# Editing a minibinder against methionine–tRNA ligase

The starting design is a 78-residue minibinder that lays its third strand alongside a strand of its target, methionine–tRNA ligase, pairing backbone to backbone. Its second strand, helix and N-terminus add contacts around this seam. All structures and binding effects here are computed, and it would take experiments to confirm them.

Target sequence: MSISYDDFKKLDLRVAKILKIEEIPGKTKIVKGEIDLGDETRDVIIGGAEFYEPEDLIGKTVIVVANLEPKKMAGVESNAMLLAADVNDKPFWLSVDPKVEPGTQIK

Starting design: QRIIGEREFEHDNYDVTLSFAAFEPVRNGRTRERVAYIVRARPAEGVEPDDALEARALEAGRRVAEVIDAELERELQQ

The predicted pose of the binder on its target:
């Protein structure tokens, strides 16, 4: 199934940086992250926590879709999602050169 | 990045660990360290897991972490 360029342009894709990681009570596969989007920070849910140490995540430059409808999961409201390659449920997050500032648009 | 500090304390039979890391973003042609942090809570030895106690321990850790983060960010910007 194909999509139009106008549909693609609806995605608000941005560079972000993970600033904070907090465990979620009772959850081993997800953590709460706070990401820097340049002019603001946001809470997000980050999956794949069973595969990585939090120290592997903080400070990472990542790519996010920033305009998802708000959804509450495990007590965390999130309207953004980190993009990753999915290899057998283990995420490998997309990134760019860390010199690219958080908030930079991806198009 | 590298770990630049850790704090540990107990809250309601949970061991709370805070880890602070520095990393060096480049902005406007100069390098300045930023601080990121991790909040963890584990039941103390022999304590059964309890999601409500874990949530309170994580909240306590977050409050402490926010204070320390603000101090470290201020010091790194001087």
């Amino acid at each position: 199934m194909s999509i139009s360029y106008d549909d693609f342009k609806k995605l608000d894709l941005r560079v972000a940086k993970i600033l904070k990681i907090e465990e979620i009570p009772g959850k081993t596969k997800i953590v709460k992250g706070e990401i820097d989007l340049g002019d603001e920070t946001r809470d997000v849910i980050i999956g794949g926590a069973e595969f990585y140490e939090p120290e592997d995540l903080i400070g990472k430059t990542v790519i996010v879709v920033a305009n998802l409808e708000p959804k509450k999961m495990a007590g965390v409201e999130s309207n953004a999602m980190l993009l990753a390659a999915d290899v057998n449920d283990k995420p490998f997050w997309l990134s760019v050169d860390p010199k690219v500032e958080p908030g930079t648009q991806i198009k | 990045q590298r770990i630049i500090g850790e704090r540990e304390f107990e809250h309601d039979n949970y061991d709370v660990t805070l880890s602070f890391a520095a990393f060096e973003p480049v902005r406007n042609g100069r390098t300045r360290e930023r601080v990121a942090y991790i909040v963890r809570a584990r039941p103390a030895e022999g304590v059964e897991p309890d999601d409500a106690l874990e949530a309170r321990a994580l909240e306590a850790g977050r409050r402490v972490a926010e204070v320390i983060d603000a101090e470290l960010e201020r010091e790194l910007q001087q």

Binder Y37 and V39 pair with target L19, I21 and E23, while the binder's helix covers target P25. Each edit is made to the binder and judged against the working design, the best one so far.

## Design 1: P25D

Would P25D help or hurt the interaction with the target?

Result: Help, and greatly, the prediction says. This second-strand proline has no lasting target contact, and the aspartate sits near the like-charged target D36, which hardly explains a gain. However, binder E24 gains a backbone hydrogen bond to target K17, and binder V26 and Q1 now touch target E101 and I58, respectively. Removing proline may let the strand settle against the target. P25D joins the working design.

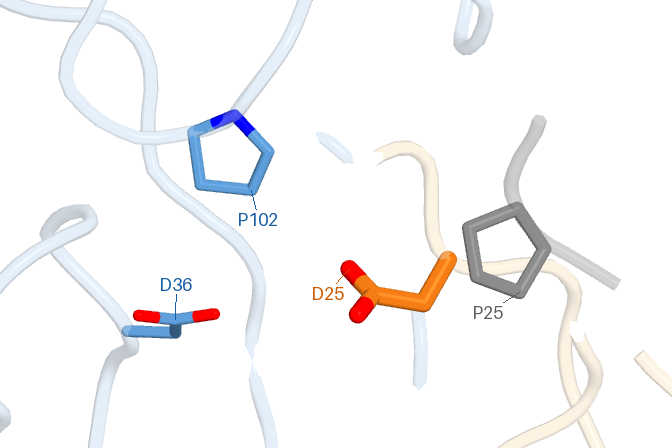
P25D, with the old side chain in gray, the new one in orange, and target D36 and P102 in blue. These views use one predicted model apiece and draw its polar contacts as dashes; some don't hold up in repeat predictions, and the text doesn't count them.

## Design 2: A36P

Does A36P hurt binding?

Result: Yes, predicted binding falls sharply. Both residues rest against target L19 and I58 from the third strand, but binder F23 loses target L19 and binder E24 loses its bond to target K17. Proline probably distorts the strand beside the backbone pairing. Alanine stays.

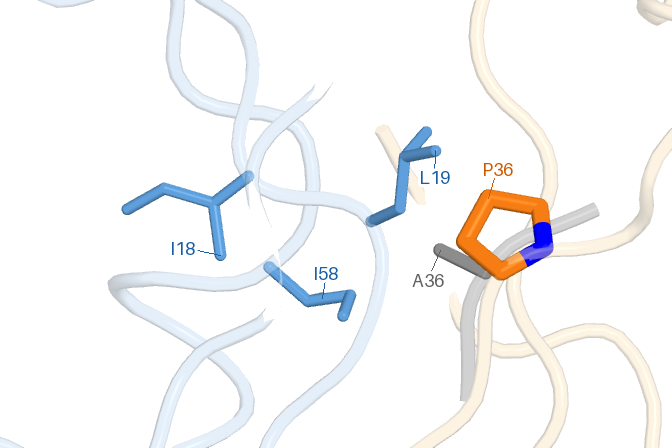
A36P beside target I18, L19 and I58.

## Design 3: I3H

Would I3H compromise the binder's hold on the target?

Result: Unlikely; the modelled hold stays about the same. Isoleucine, in the first strand, touches target E55, whereas histidine finds no consistent partner. That contact appears dispensable, and the working design is unchanged.

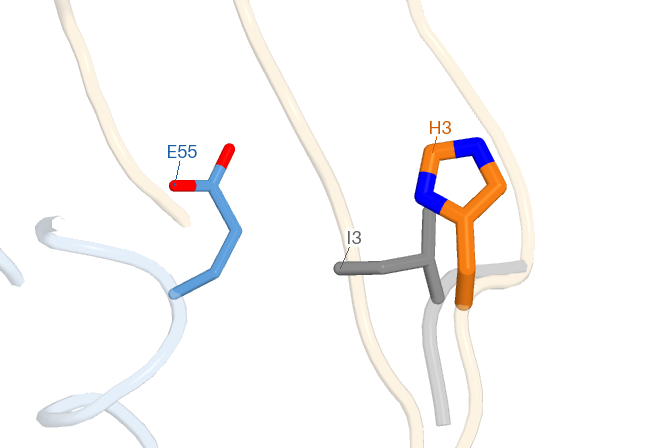
I3H shown with target E55.

## Design 4: L58K

Does L58K do anything to binding at all?

Result: Yes, it is predicted to weaken it greatly. This helix leucine lies against target E22, E23 and P25. Lysine trades that packing for a hydrogen bond to the backbone of target E23, and binder A41 loses its own bond to that residue. Despite the nearby acids, this spot seems to favor nonpolar contact. Leucine stays.

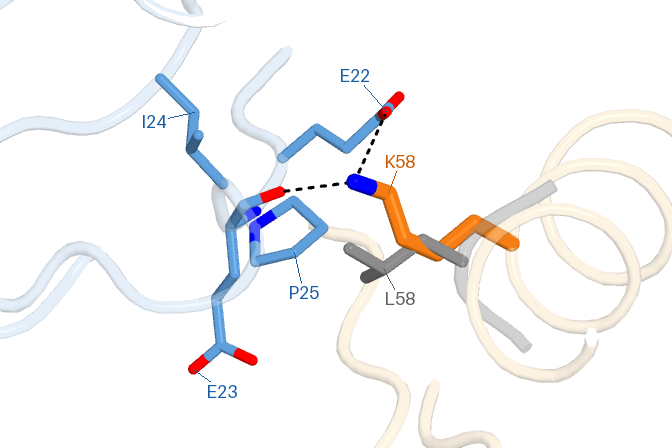
L58K among target E22, E23, I24 and P25.

## Design 5: A41H

Is the A41H design likely to gain or lose affinity?

Result: It is expected to lose affinity. Histidine keeps this third-strand position's backbone bond to target E23, adding packing and another hydrogen bond there. But binder R42 loses its salt bridge to the same glutamate, and binder D51 leaves target P25. The ring may crowd its neighbors. The edit is dropped.

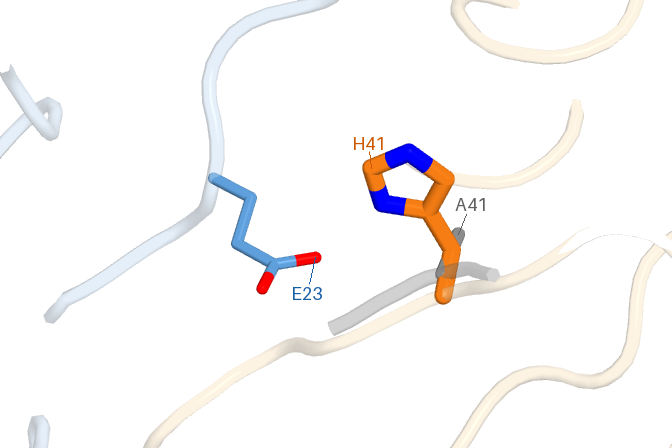
A41H next to target E23.

## Design 6: L58Y

Would the L58Y design bind more weakly than the working design, or more strongly?

Result: More weakly, by prediction. Tyrosine covers target E22, E23 and P25 as leucine does, yet binder A41 loses its bond to target E23 and binder D51 loses target P25. The larger ring probably fits less well beneath the helix, and the working design keeps leucine.

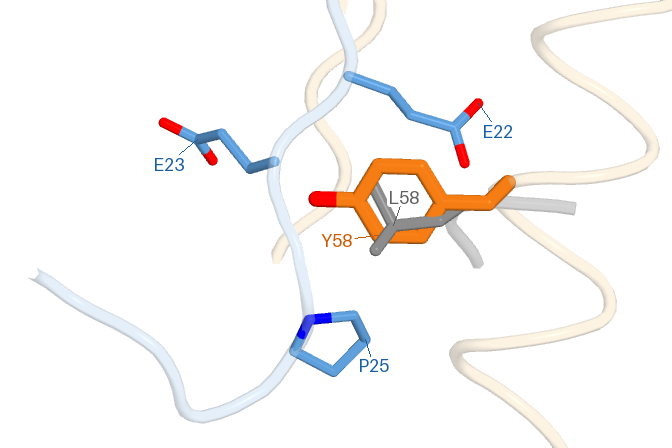
L58Y with target E22, E23 and P25.

## Design 7: R42Y

Would R42Y help or hurt the interaction?

Result: Neither, really, as modelled. The third-strand arginine forms a salt bridge with target E23, while tyrosine hydrogen-bonds to that residue and leans on it. The exchange looks even, suggesting that positive charge is optional here. It is not carried forward.

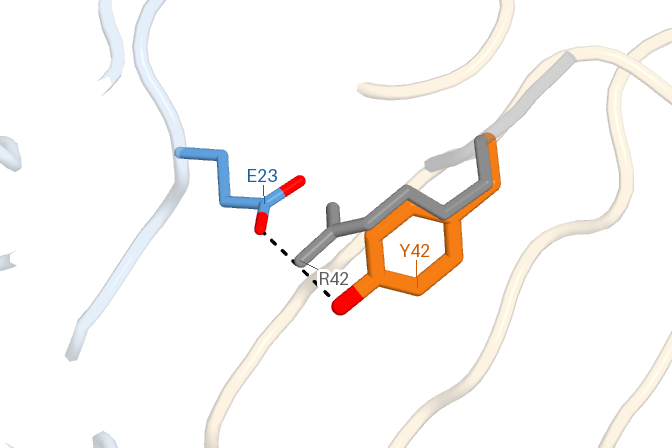
R42Y beside target E23.

## Design 8: Q1S

Does Q1S hurt binding?

Result: No, computed binding is essentially unchanged. The N-terminal glutamine hydrogen-bonds to the backbones of target E55 and I58 and nestles against the latter. Serine keeps only the bond to I58, which seems to be enough. The working design retains glutamine.

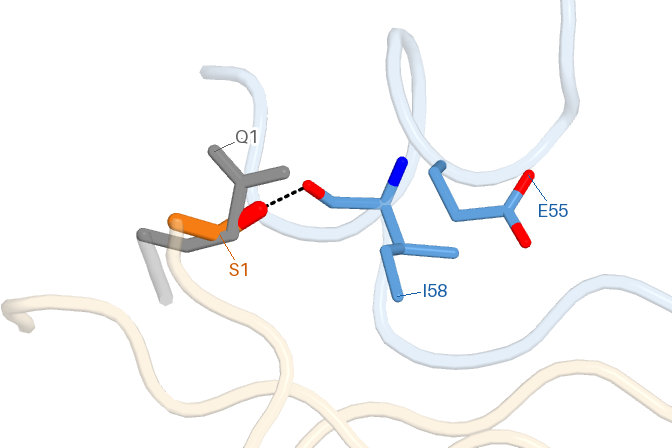
Q1S near target E55 and I58.

## Design 9: N28K

Would N28K loosen the binder's hold?

Result: Unlikely; the predicted hold is much the same. This loop position bonds to target E101 through the backbone with either residue, which may be why the swap matters little. Binder R27 also replaces V26 against that glutamate. The edit is set aside.

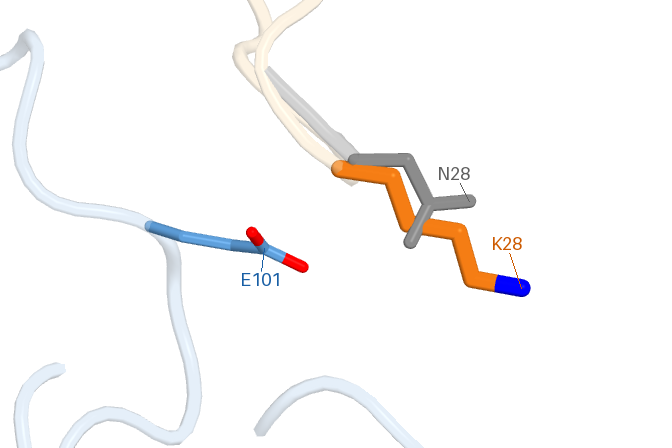
N28K with target E101.

## Design 10: R34P

Does R34P have any effect on binding?

Result: Yes, a large predicted weakening. This third-strand arginine only grazes target L19 and D36, and proline makes no stable contact, so the direct loss explains little. Binder E24 also loses its bond to target K17, and binder V26 shifts from target E101 to P98. Proline probably disturbs the sheet that positions them. Arginine stays.

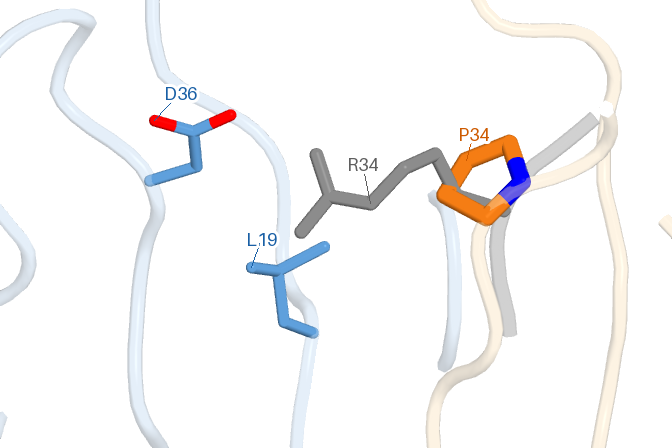
R34P shown with target L19 and D36.

## Design 11: A21G

Should the A21G design gain or lose affinity?

Result: Likely neither; predicted affinity holds. Alanine and glycine alike just brush target I58 from the second strand, so the methyl group seems to contribute little. The working design stays as it is.

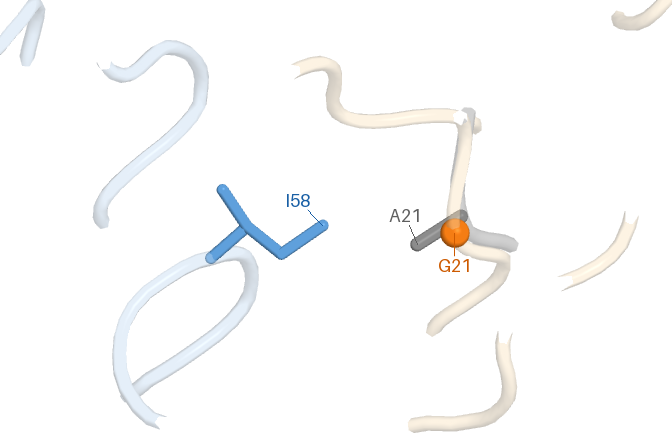
A21G near target I58.

## Design 12: Q1I

Would the Q1I design bind more weakly or more strongly than the working design?

Result: More weakly, as computed. Isoleucine still touches target I58, but its side chain cannot make glutamine's hydrogen bonds to the backbones of target E55 and I58. Since serine keeps the I58 bond and is tolerated, that bond probably matters more than packing. Glutamine stays.

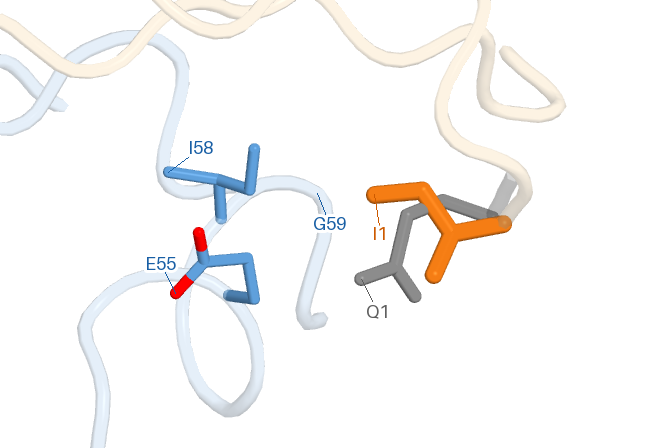
Q1I beside target E55, I58 and G59.

## Design 13: R62N

Would R62N help or hurt the interaction?

Result: Hurt, according to the prediction. Arginine reaches from the helix to form a salt bridge with target E22, where the shorter, neutral asparagine offers only a hydrogen bond. Binder V39 also loses target E22, and binder E54 loses its bond to the backbone of target G26. Charge, reach or both seem useful, and arginine is kept.

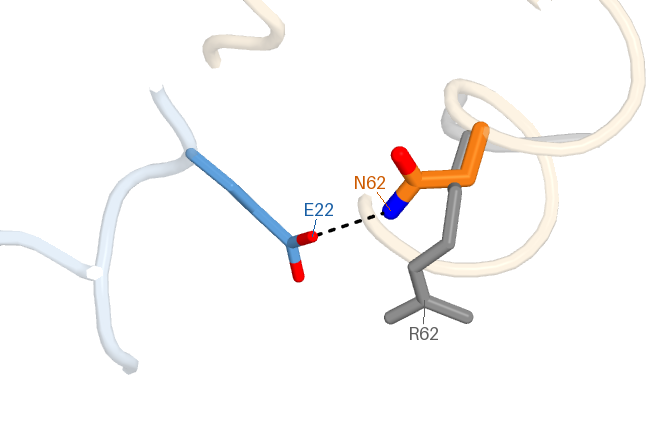
R62N next to target E22.

## Design 14: L58P

Does L58P hurt binding?

Result: Yes, it is predicted to hurt badly. With leucine, the helix sits against target E22, E23 and P25; with proline, the binder cannot be placed reliably, leaving no contacts to compare. Proline lacks the backbone hydrogen a helix relies on and may kink it. The edit is discarded.

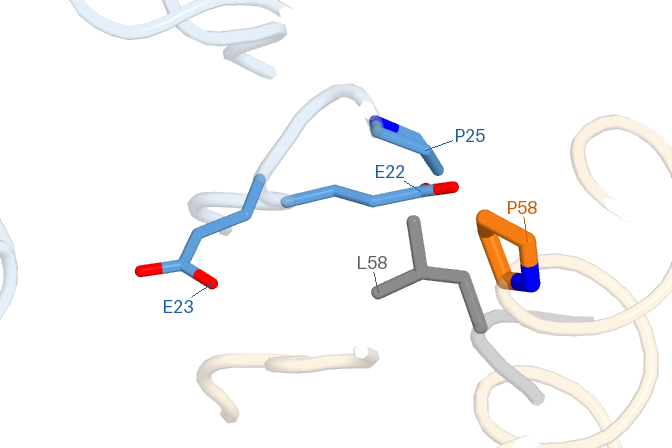
L58P shown with target E22, E23 and P25.

## Design 15: Y37L

Would Y37L compromise the hold on the target?

Result: Yes, the modelled hold is far weaker. Like tyrosine, leucine pairs with the backbones of target L19 and I21 and touches target K20, so this third-strand position's own contacts do not explain the drop. In the helix, binder E54 loses its bond to target G26 and binder L58 loses target E23. The aromatic ring may help seat the helix. Tyrosine stays.

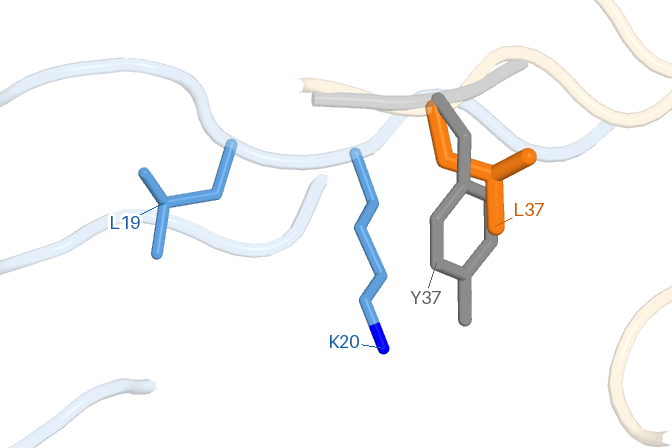
Y37L alongside target L19 and K20.

## Design 16: I38A

Does I38A do anything to binding?

Result: Yes, it is predicted to strengthen it. Isoleucine projects from the third strand onto target P54, E55 and I58, and alanine keeps P54 and I58. Binder R40 gains a salt bridge with target E53 and binder A21 settles against target I58, though some contacts go, including binder Q1's bond to target E55. Less bulk may let the sheet fit more snugly. I38A joins the working design.

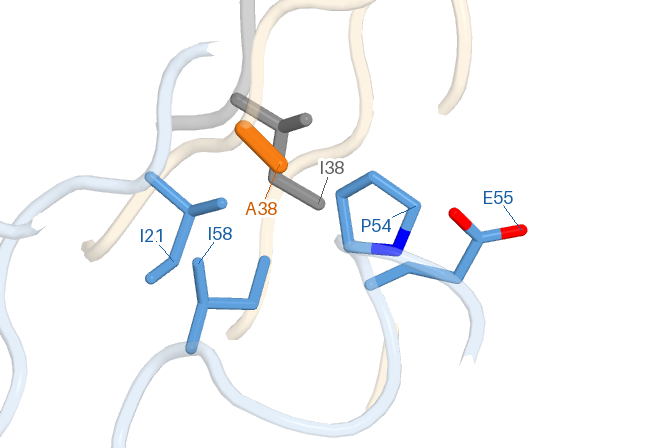
I38A among target I21, P54, E55 and I58.

## What does this target want from a binder?

The best design overall carries P25D and I38A and is predicted to bind far better than the starting one, with a confidently modelled interface.

Final design: QRIIGEREFEHDNYDVTLSFAAFEDVRNGRTRERVAYAVRARPAEGVEPDDALEARALEAGRRVAEVIDAELERELQQ

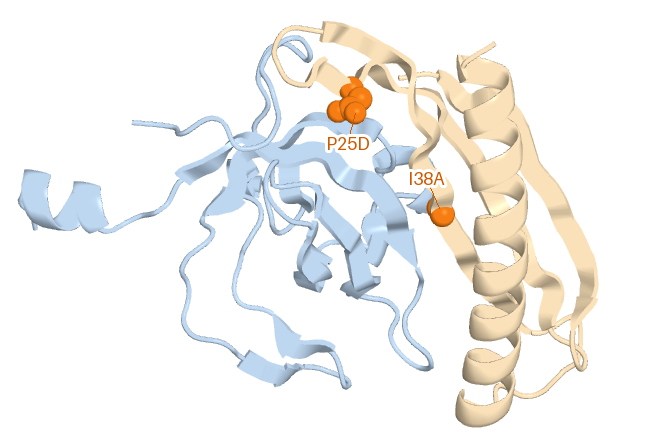
The whole final complex, with the target in pale blue, the binder in pale orange and the side chains changed by P25D and I38A as orange spheres.

The predictions favor an intact strand pairing, through binder Y37 and V39, with target L19, I21 and E23. Along that binder strand they prefer tyrosine to leucine at 37, and small alanines at 38 and 41 to the bulkier residues tried. On the helix, they favor nonpolar, medium-sized leucine at 58 against target E22, E23 and P25, and a long, positive arginine at 62 for target E22. Binder position 1 does best with a side chain that can hydrogen-bond to the backbone of target I58, while binder positions 3, 21, 28 and 42 tolerate the swaps tried.

Above all, the predictions disfavor proline in the binder's contacting strands and helix. It is costly at 34, 36 and 58, and replacing it with aspartate at 25 brings the largest predicted gain, probably by freeing the backbone rather than by adding charge.